Scientist: How does a nanobody grip a surface that mixes aromatic and aliphatic side chains with lysines and arginines? That is the problem on tRNA(adenine(34)) deaminase.

The target sequence: MDLKDYLENVTIKRSENKRESWDEYFKKIAKIIAERSTCTHRKVGAVIVKDKRILATGYNQPPSGFPHCDEIGCIRDDLGIPSGRNQEICYGLHAEQNALMQAAKFGISTEGATMYVTHKPCSVCARLIINAGIKRVVYIEGYPDPLTDFFFGKCEIEVEGDENR

The starting nanobody: QVQLQESGGGLVQAGGSLRLSCAASGTILKIIEMGWYRQAPGKERELVASILITGSTNYADSVKGRFTISRDNAKNTVYLQMNSLKPEDTAVYYCAVLAFDPGHGPFAPMYWGQGTQVTVSS

Predicted starting complex, target first:
């Protein structure tokens, strides 16, 4: 191959950016936050970010000062509540809720922010997220939730994530 | 409480190098992320570089290839090696640490240093 042929066929083959995207970076932080949870069923983590600045974090856990679920036991298990039913019967606050409450506790605005969360928000959390002024939600995994999708769609929340079946 | 102690700022000629250092101390359960932010006069504070407990790094586009972030987990210390410095790098540089501590419940707050001045003369 002569130089002319090479130059005519050369392309910029370097990955535009082999560094991790900011979305992937903050999703990793959400996963690390989730590891702190003492929930025996699902560990969830959330990170609220604006302009690459972490504003607040949270993981699912009972309120501060209440025993952890691995100490007192899971009320859902103790009452025999089937998966997916009566989800309001739980000692724990959701990661999204705790992240928003950190922002409130420290007087930090979440207006215009992005929430990274390990699991798709439920419809209660979706409404809280909307009223907190968050404009974008990135989740790692989750199940379809038509009511969550409805609220995020109607309120023009940008949503990214992979759904499970 | 988490306390941050920054060092290494100063005046340097364009094209020169500086190494910033920041040590975290106090009651720390787990450091998740350490990083450097900067704020030039009249501008908002911006992220420069960050590093996760796992070793993953990220950089602002304006410093990529010139700055390197690293950490020493044993000392809870983060470093920023700044090479090929330009006048536009002039700013107050702030260390930031995302960490769990026992006083904050289900949160990991962001802790901030007091800042160190970096001035790059032409």
């Amino acid at each position: 191959m002569d130089l002319k042929d090479y130059l005519e066929n050369v392309t910029i083959k370097r990955s535009e950016n082999k560094r991790e995207s900011w979305d992937e970076y903050f999703k990793k932080i959400a996963k690390i936050i989730a590891e702190r949870s003492t929930c025996t069923h699902r560990k969830v983590g959330a990170v609220i970010v604006k302009d690459k600045r972490i504003l607040a974090t949270g993981y699912n856990q009972p309120p501060s000062g209440f025993p952890h679920c691995d100490e007192i036991g899971c009320i859902r298990d103790d009452l025999g509540i089937p998966s997916g039913r009566n989800q309001e019967i739980c000692y724990g606050l959701h990661a999204e809720q705790n992240a928003l409450m950190q922002a409130a506790k420290f007087g930090i605005s979440t207006e215009g922010a992005t929430m990274y969360v390990t699991h798709k928000p439920c419809s209660v959390c979706a409404r809280l997220i909307i009223n907190a002024g968050i404009k974008r939600v990135v989740y790692i995994e989750g199940y379809p939730d038509p009511l969550t999708d409805f609220f995020f769609g109607k309120c023009e929340i940008e949503v990214e994530g992979d759904e499970n079946r | 409480q988490v306390q941050l102690q920054e060092s290494g700022g100063g005046l340097v000629q364009a094209g020169g190098s500086l190494r910033l250092s920041c040590a975290a101390s106090g009651t720390i359960l787990k450091i998740i992320e350490m990083g450097w932010y900067r704020q030039a006069p009249g501008k908002e504070r911006e992220l420069v570089a960050s590093i996760l407990i796992t070793g993953s790094t990220n950089y602002a586009d304006s410093v990529k290839g010139r700055f390197t972030i690293s950490r020493d987990n044993a000392k809870n210390t983060v470093y920023l090696q700044m090479n090929s410095l330009k006048p536009e790098d002039t700013a107050v540089y702030y260390c930031a640490v995302l960490a769990f501590d026992p006083g904050h419940g289900p949160f990991a707050p962001m802790y901030w240093g007091q800042g160190t001045q970096v001035t790059v003369s032409s």

Colleague: It has to cover greasy patches while accommodating polar groups. All structures and binding effects here are computed, not measured. Numbering is sequential along each chain, not an antibody scheme. Every swap is in the nanobody and is compared with the reference, the best design so far.

Scientist: Which way does E33D, in CDR1, move binding?

Colleague: Sharply downward, by prediction. E33 hydrogen-bonds to and rests against target Y25. Aspartate keeps the charge with less reach, which may matter here, but the variant has no reliable pose to inspect.

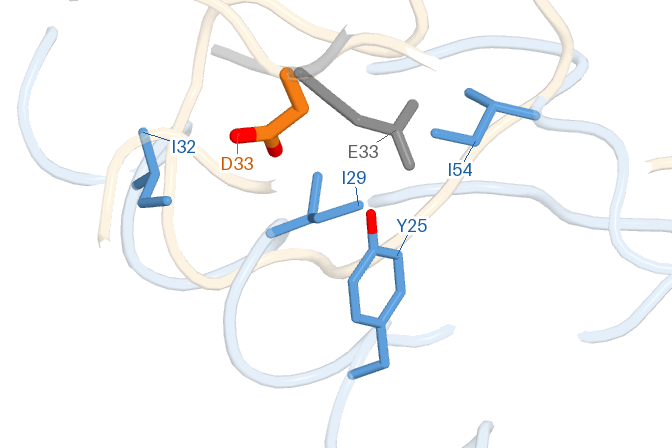
E33D overlaid on the reference pose near target Y25 and I29, with the old side chain gray, the new orange and target residues blue. Only one of the repeated predictions is pictured each time, with dashes for its possible hydrogen bonds; the text counts only contacts that most of the models share.

Scientist: Is Y59H, in CDR2, a gain-of-binding variant?

Colleague: No, predicted binding is neutral. Either ring only grazes target R19 and W22, so little seems at stake. The nanobody keeps Y59.

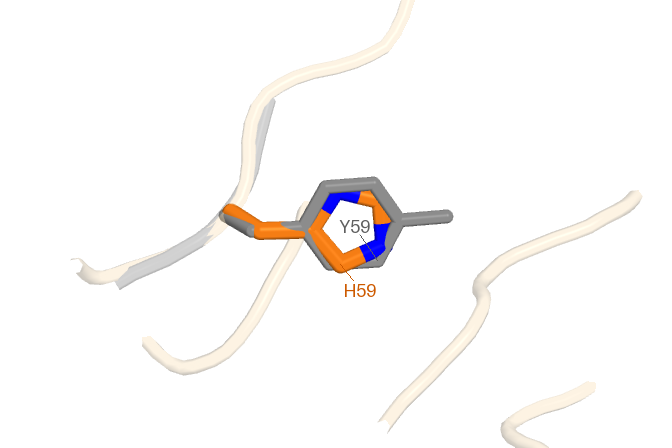
Y59H, with no target residue close enough to draw.

Scientist: How would you characterise L29P, in CDR1?

Colleague: Greatly improved predicted binding, making it the reference. Leucine brushes target R36, proline has no stable contact, and nanobody K30 loses its salt bridge to target E35. Contacts don't explain the gain; proline may restrict the loop to a useful shape.

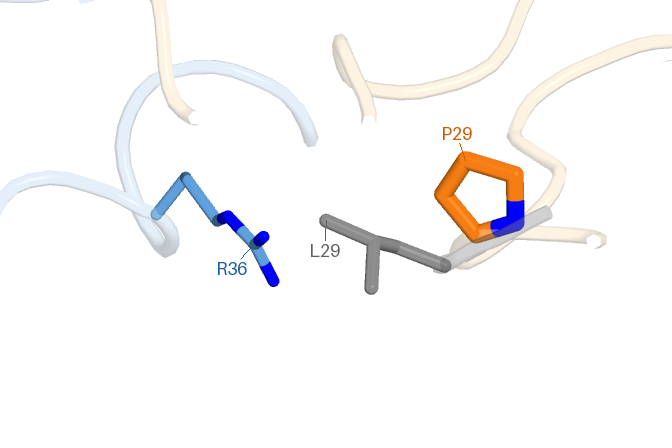
L29P beside target R36.

Scientist: Can I order P106Q, in CDR3, without worrying about losing binding?

Colleague: No, predicted binding drops steeply, with no trustworthy pose. In the starting complex, P106 lies against target Y59, Q61 and N98, and pairs backbones with that Y59. A more flexible residue may unsettle this arrangement.

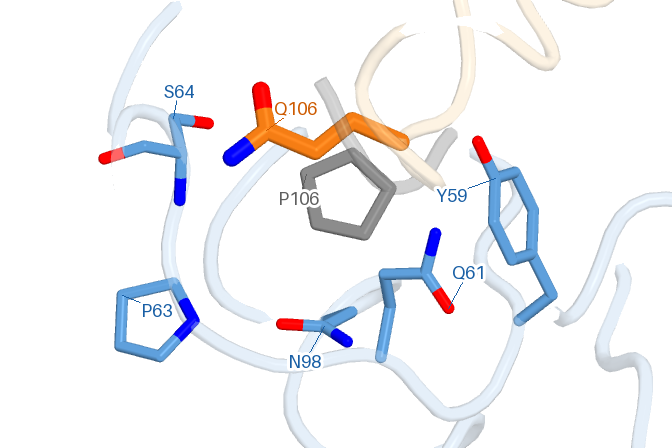
P106Q overlaid on the reference pose near target Y59, Q61 and N98.

Scientist: With P29 now in place, does E33D make binding drop?

Colleague: Yes, heavily, in the prediction. Again no dependable pose emerges, so P29 apparently cannot compensate for shortening the side chain that meets target Y25.

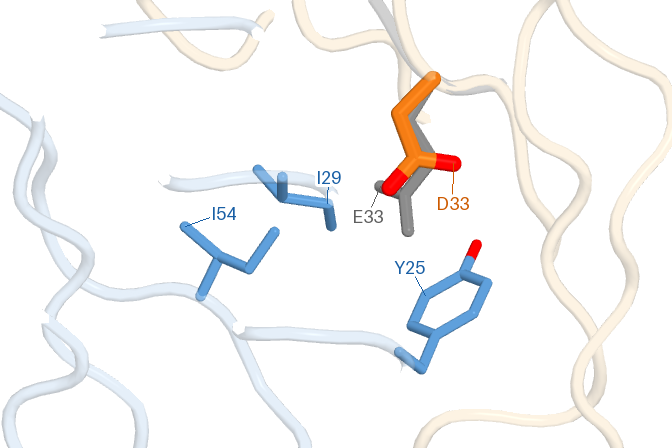
E33D overlaid on the reference pose near target Y25, I29 and I54.

Scientist: And which direction for E33D together with P109F, in CDR3?

Colleague: Upward: predicted binding improves, and both swaps enter the reference. D33 keeps the hydrogen bond to target Y25 and adds packing on target I29. Where P109 skims target T57 and Q102, F109 settles against target F106. The backbones of nanobody I51 and L52 gain hydrogen bonds to target Y25, while nanobody S50 loses its own and P106 loses its backbone pairing. Since E33D alone fares badly, the new aromatic contact plausibly supports a shifted fit, though P109F alone is untested.

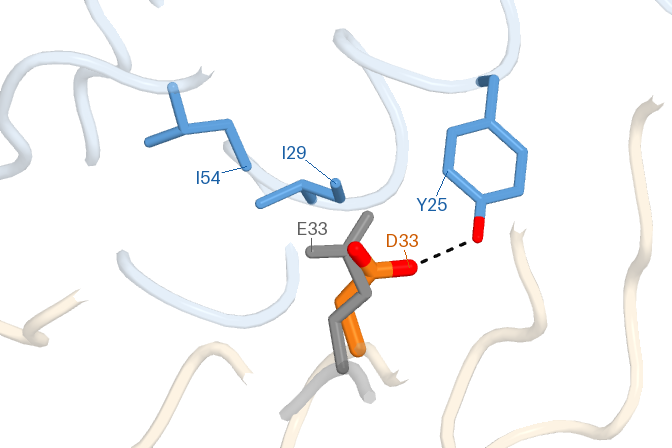
E33D near target Y25, I29 and I54.

Scientist: Does N58V, in CDR2, count as a gain?

Colleague: No, it is predicted to lose binding. Valine still sits against target W22 and Y25, but cannot make asparagine's hydrogen bond to the backbone of target E20, a likely cause.

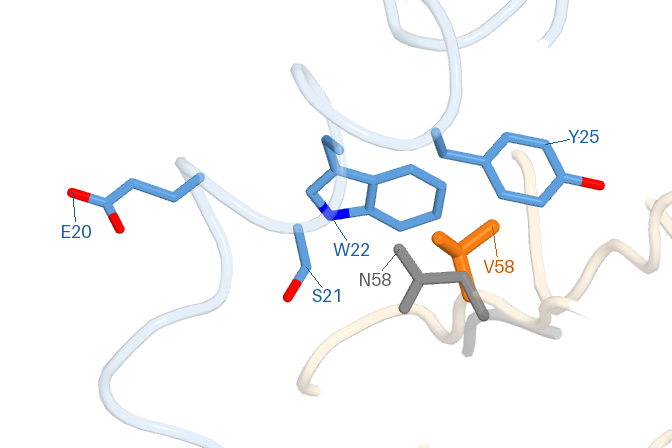
N58V among target E20, S21, W22 and Y25.

Scientist: What is the outcome of Y59T?

Colleague: Essentially unchanged predicted binding, so the reference stays. Threonine, like tyrosine, hardly reaches target W22, which suggests this peripheral position needs no ring.

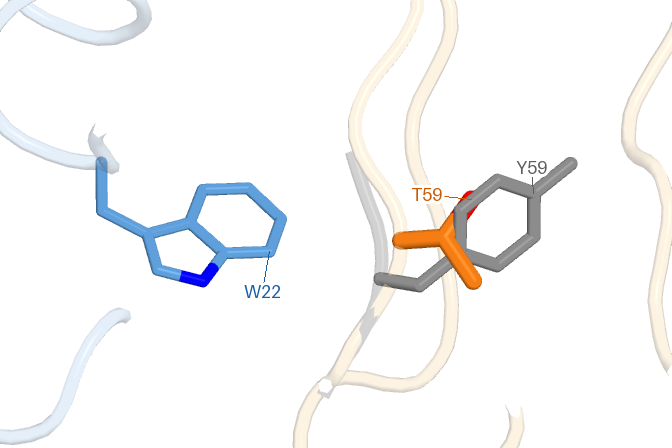
Y59T beside target W22.

Scientist: Is N58I with F100Y, in CDR3, safe to order?

Colleague: No, binding is expected to drop. Isoleucine adds contact with target S21 but, like valine, forfeits the bond to target E20. F100 lies against target I33, R36 and Y59, whereas the more polar tyrosine keeps only R36. Either swap could be responsible.

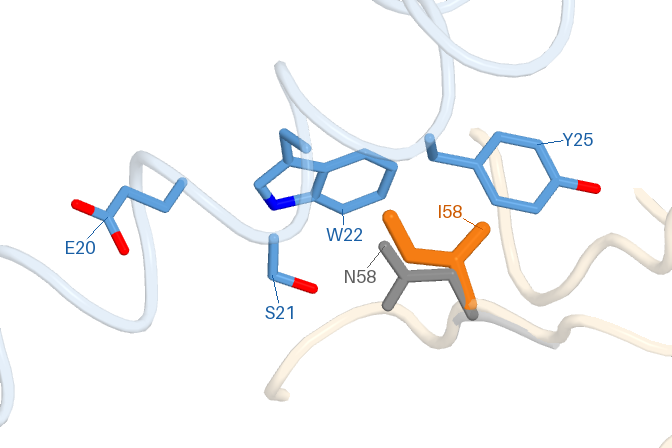
N58I among target E20, S21, W22 and Y25.

Scientist: Judge P106Q on the present reference: does binding drop?

Colleague: No, predicted binding climbs, and this becomes the reference. Glutamine trades proline's packing on target Y59, Q61 and N98 for a hydrogen bond to that Q61. Nearby, the backbone of nanobody G105 bonds to target R36, and nanobody H104 and F107 gain contact with target F106 and K105, respectively. Proline's backbone pairing has already gone with the arrival of D33 and F109, which may be why the same swap now helps.

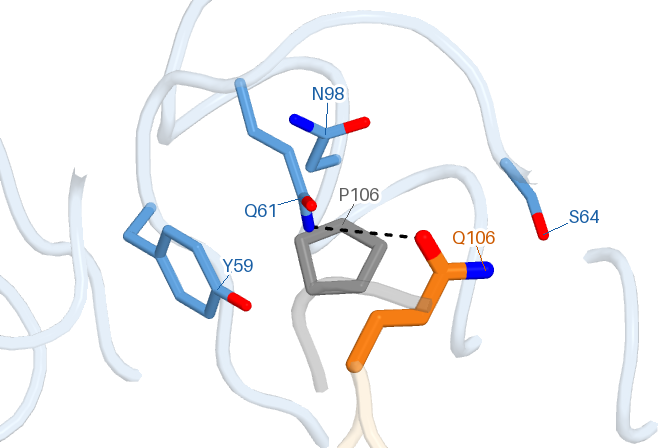
P106Q near target Y59, Q61, S64 and N98.

Scientist: Which way does S50G, in CDR2, go?

Colleague: Neither way, by prediction, so S50 stays. Glycine gives up most of serine's packing on target W22 and Y25, and nanobody L52 loses its backbone bond to that Y25. Those contacts appear dispensable here.

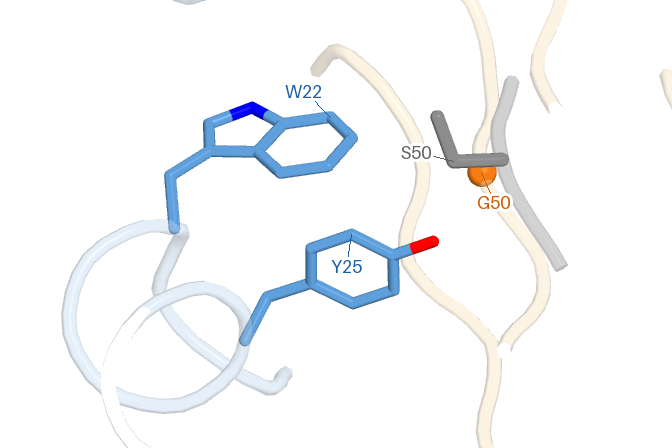
S50G beside target W22 and Y25.

Scientist: Should L52F in CDR2 plus M110G in CDR3 be considered a gain?

Colleague: No, predicted binding falls severely, leaving no credible pose. L52 nestles against target Y25, K28 and I29, and M110 covers target R53 and I54. Phenylalanine might crowd the first patch and glycine expose the second, but their effects cannot be separated.

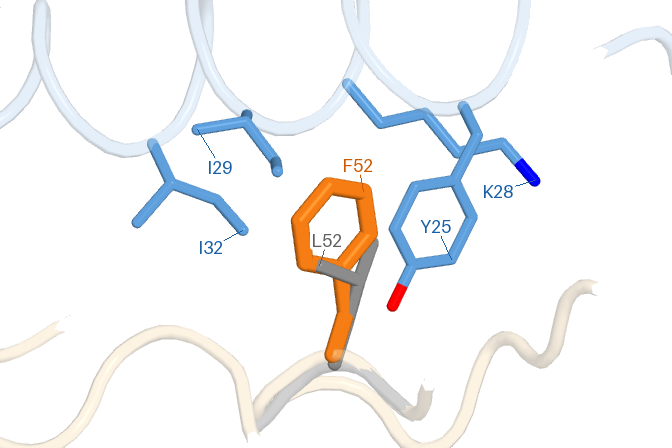
L52F overlaid on the reference pose near target Y25, K28, I29 and I32.

Scientist: Characterise I51Y, in CDR2, combined with F109V.

Colleague: Badly impaired predicted binding, with no convincing pose. I51 bonds to target Y25 through its backbone, which a bulkier side chain might displace. Valine at 109 lacks the broad ring that meets target F106. Either or both could matter.

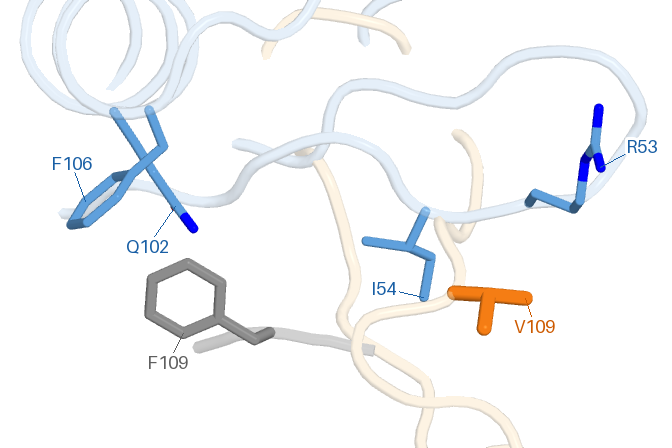
F109V overlaid on the reference pose near target R53, I54, Q102 and F106.

Scientist: Could I order D33T without risking binding?

Colleague: No, predicted binding declines. Threonine retains contact with target I29 but loses both the hydrogen bond and the packing with target Y25. Nanobody S50 picks up bonds to that tyrosine, apparently without making up for the carboxylate.

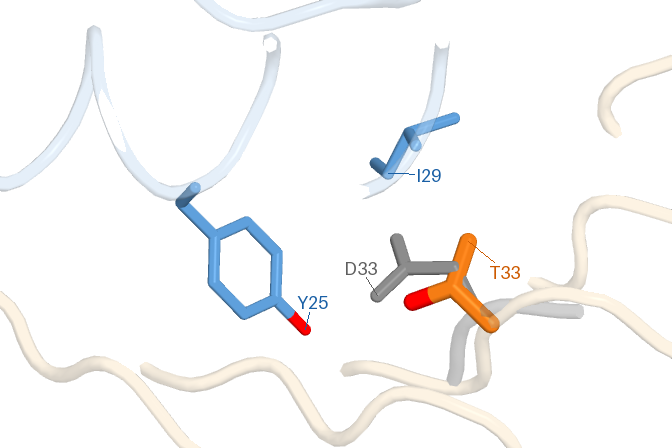
D33T beside target Y25 and I29.

Scientist: Does binding drop with S56F, in CDR2?

Colleague: No, it is predicted to hold steady, and the reference is unchanged. Phenylalanine leans on target Y25 and K28, which serine scarcely reaches, but nanobody D61 loses its salt bridge to target R19. The changes may cancel.

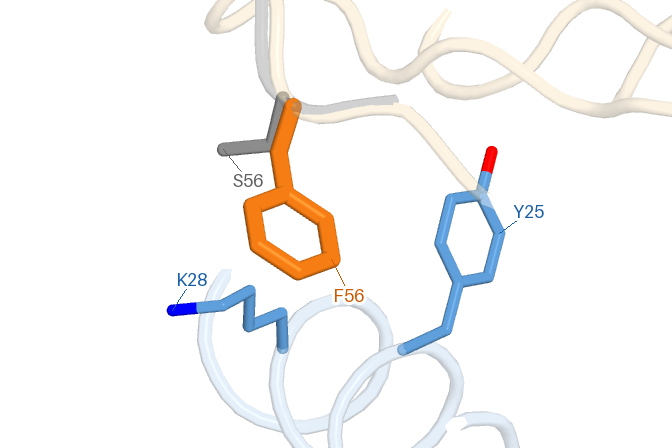
S56F beside target Y25 and K28.

Scientist: What direction does F109Q take?

Colleague: Steeply downward, in the prediction. Glutamine only brushes target Q102 and F106, and nanobody F107 also loses its hold on target K105 and F106. This single swap suggests that the ring at 109 supports the neighbouring loop as well as making its own contact.

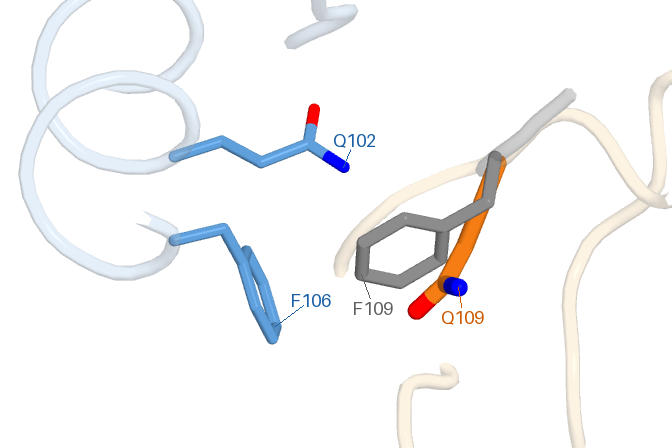
F109Q near target Q102 and F106.

Scientist: Which design comes out best overall?

Colleague: The one carrying L29P, E33D, P106Q and P109F. Its predicted binding is far better than the start's, with a confidently modelled interface.

Its sequence: QVQLQESGGGLVQAGGSLRLSCAASGTIPKIIDMGWYRQAPGKERELVASILITGSTNYADSVKGRFTISRDNAKNTVYLQMNSLKPEDTAVYYCAVLAFDPGHGQFAFMYWGQGTQVTVSS

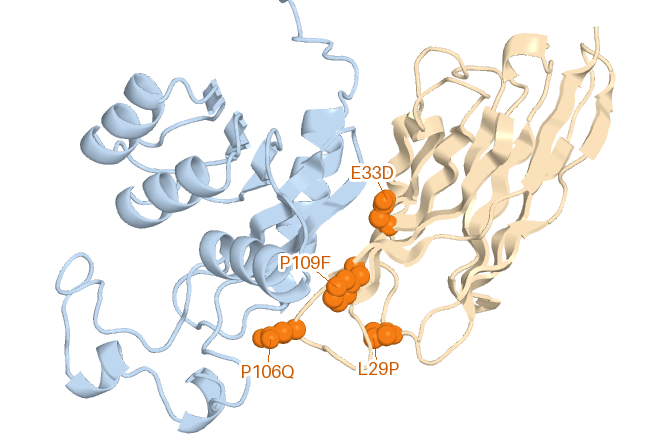
The final complex, target pale blue and nanobody pale orange, with side chains that differ from the start as orange spheres.

Scientist: So what does this target want from a binder?

Colleague: The predictions favor coverage of two aromatic patches. At target Y25, they favor a carboxylate at nanobody position 33, with asparagine at 58 nearby, where aliphatic replacements lose a hydrogen bond. At target F106, they favor phenylalanine at 109. Once D33 and F109 are present, glutamine at 106 helps, reaching target Q61. Proline suits position 29, perhaps through loop shape.

Nanobody L52, F100 and M110 supply hydrophobic packing worth keeping, though each is changed only alongside another swap. Positions 50, 56 and 59 tolerate the replacements tried. The predictions argue against threonine at 33, glutamine at 109, and introducing D33 or Q106 without the swaps that accompany them.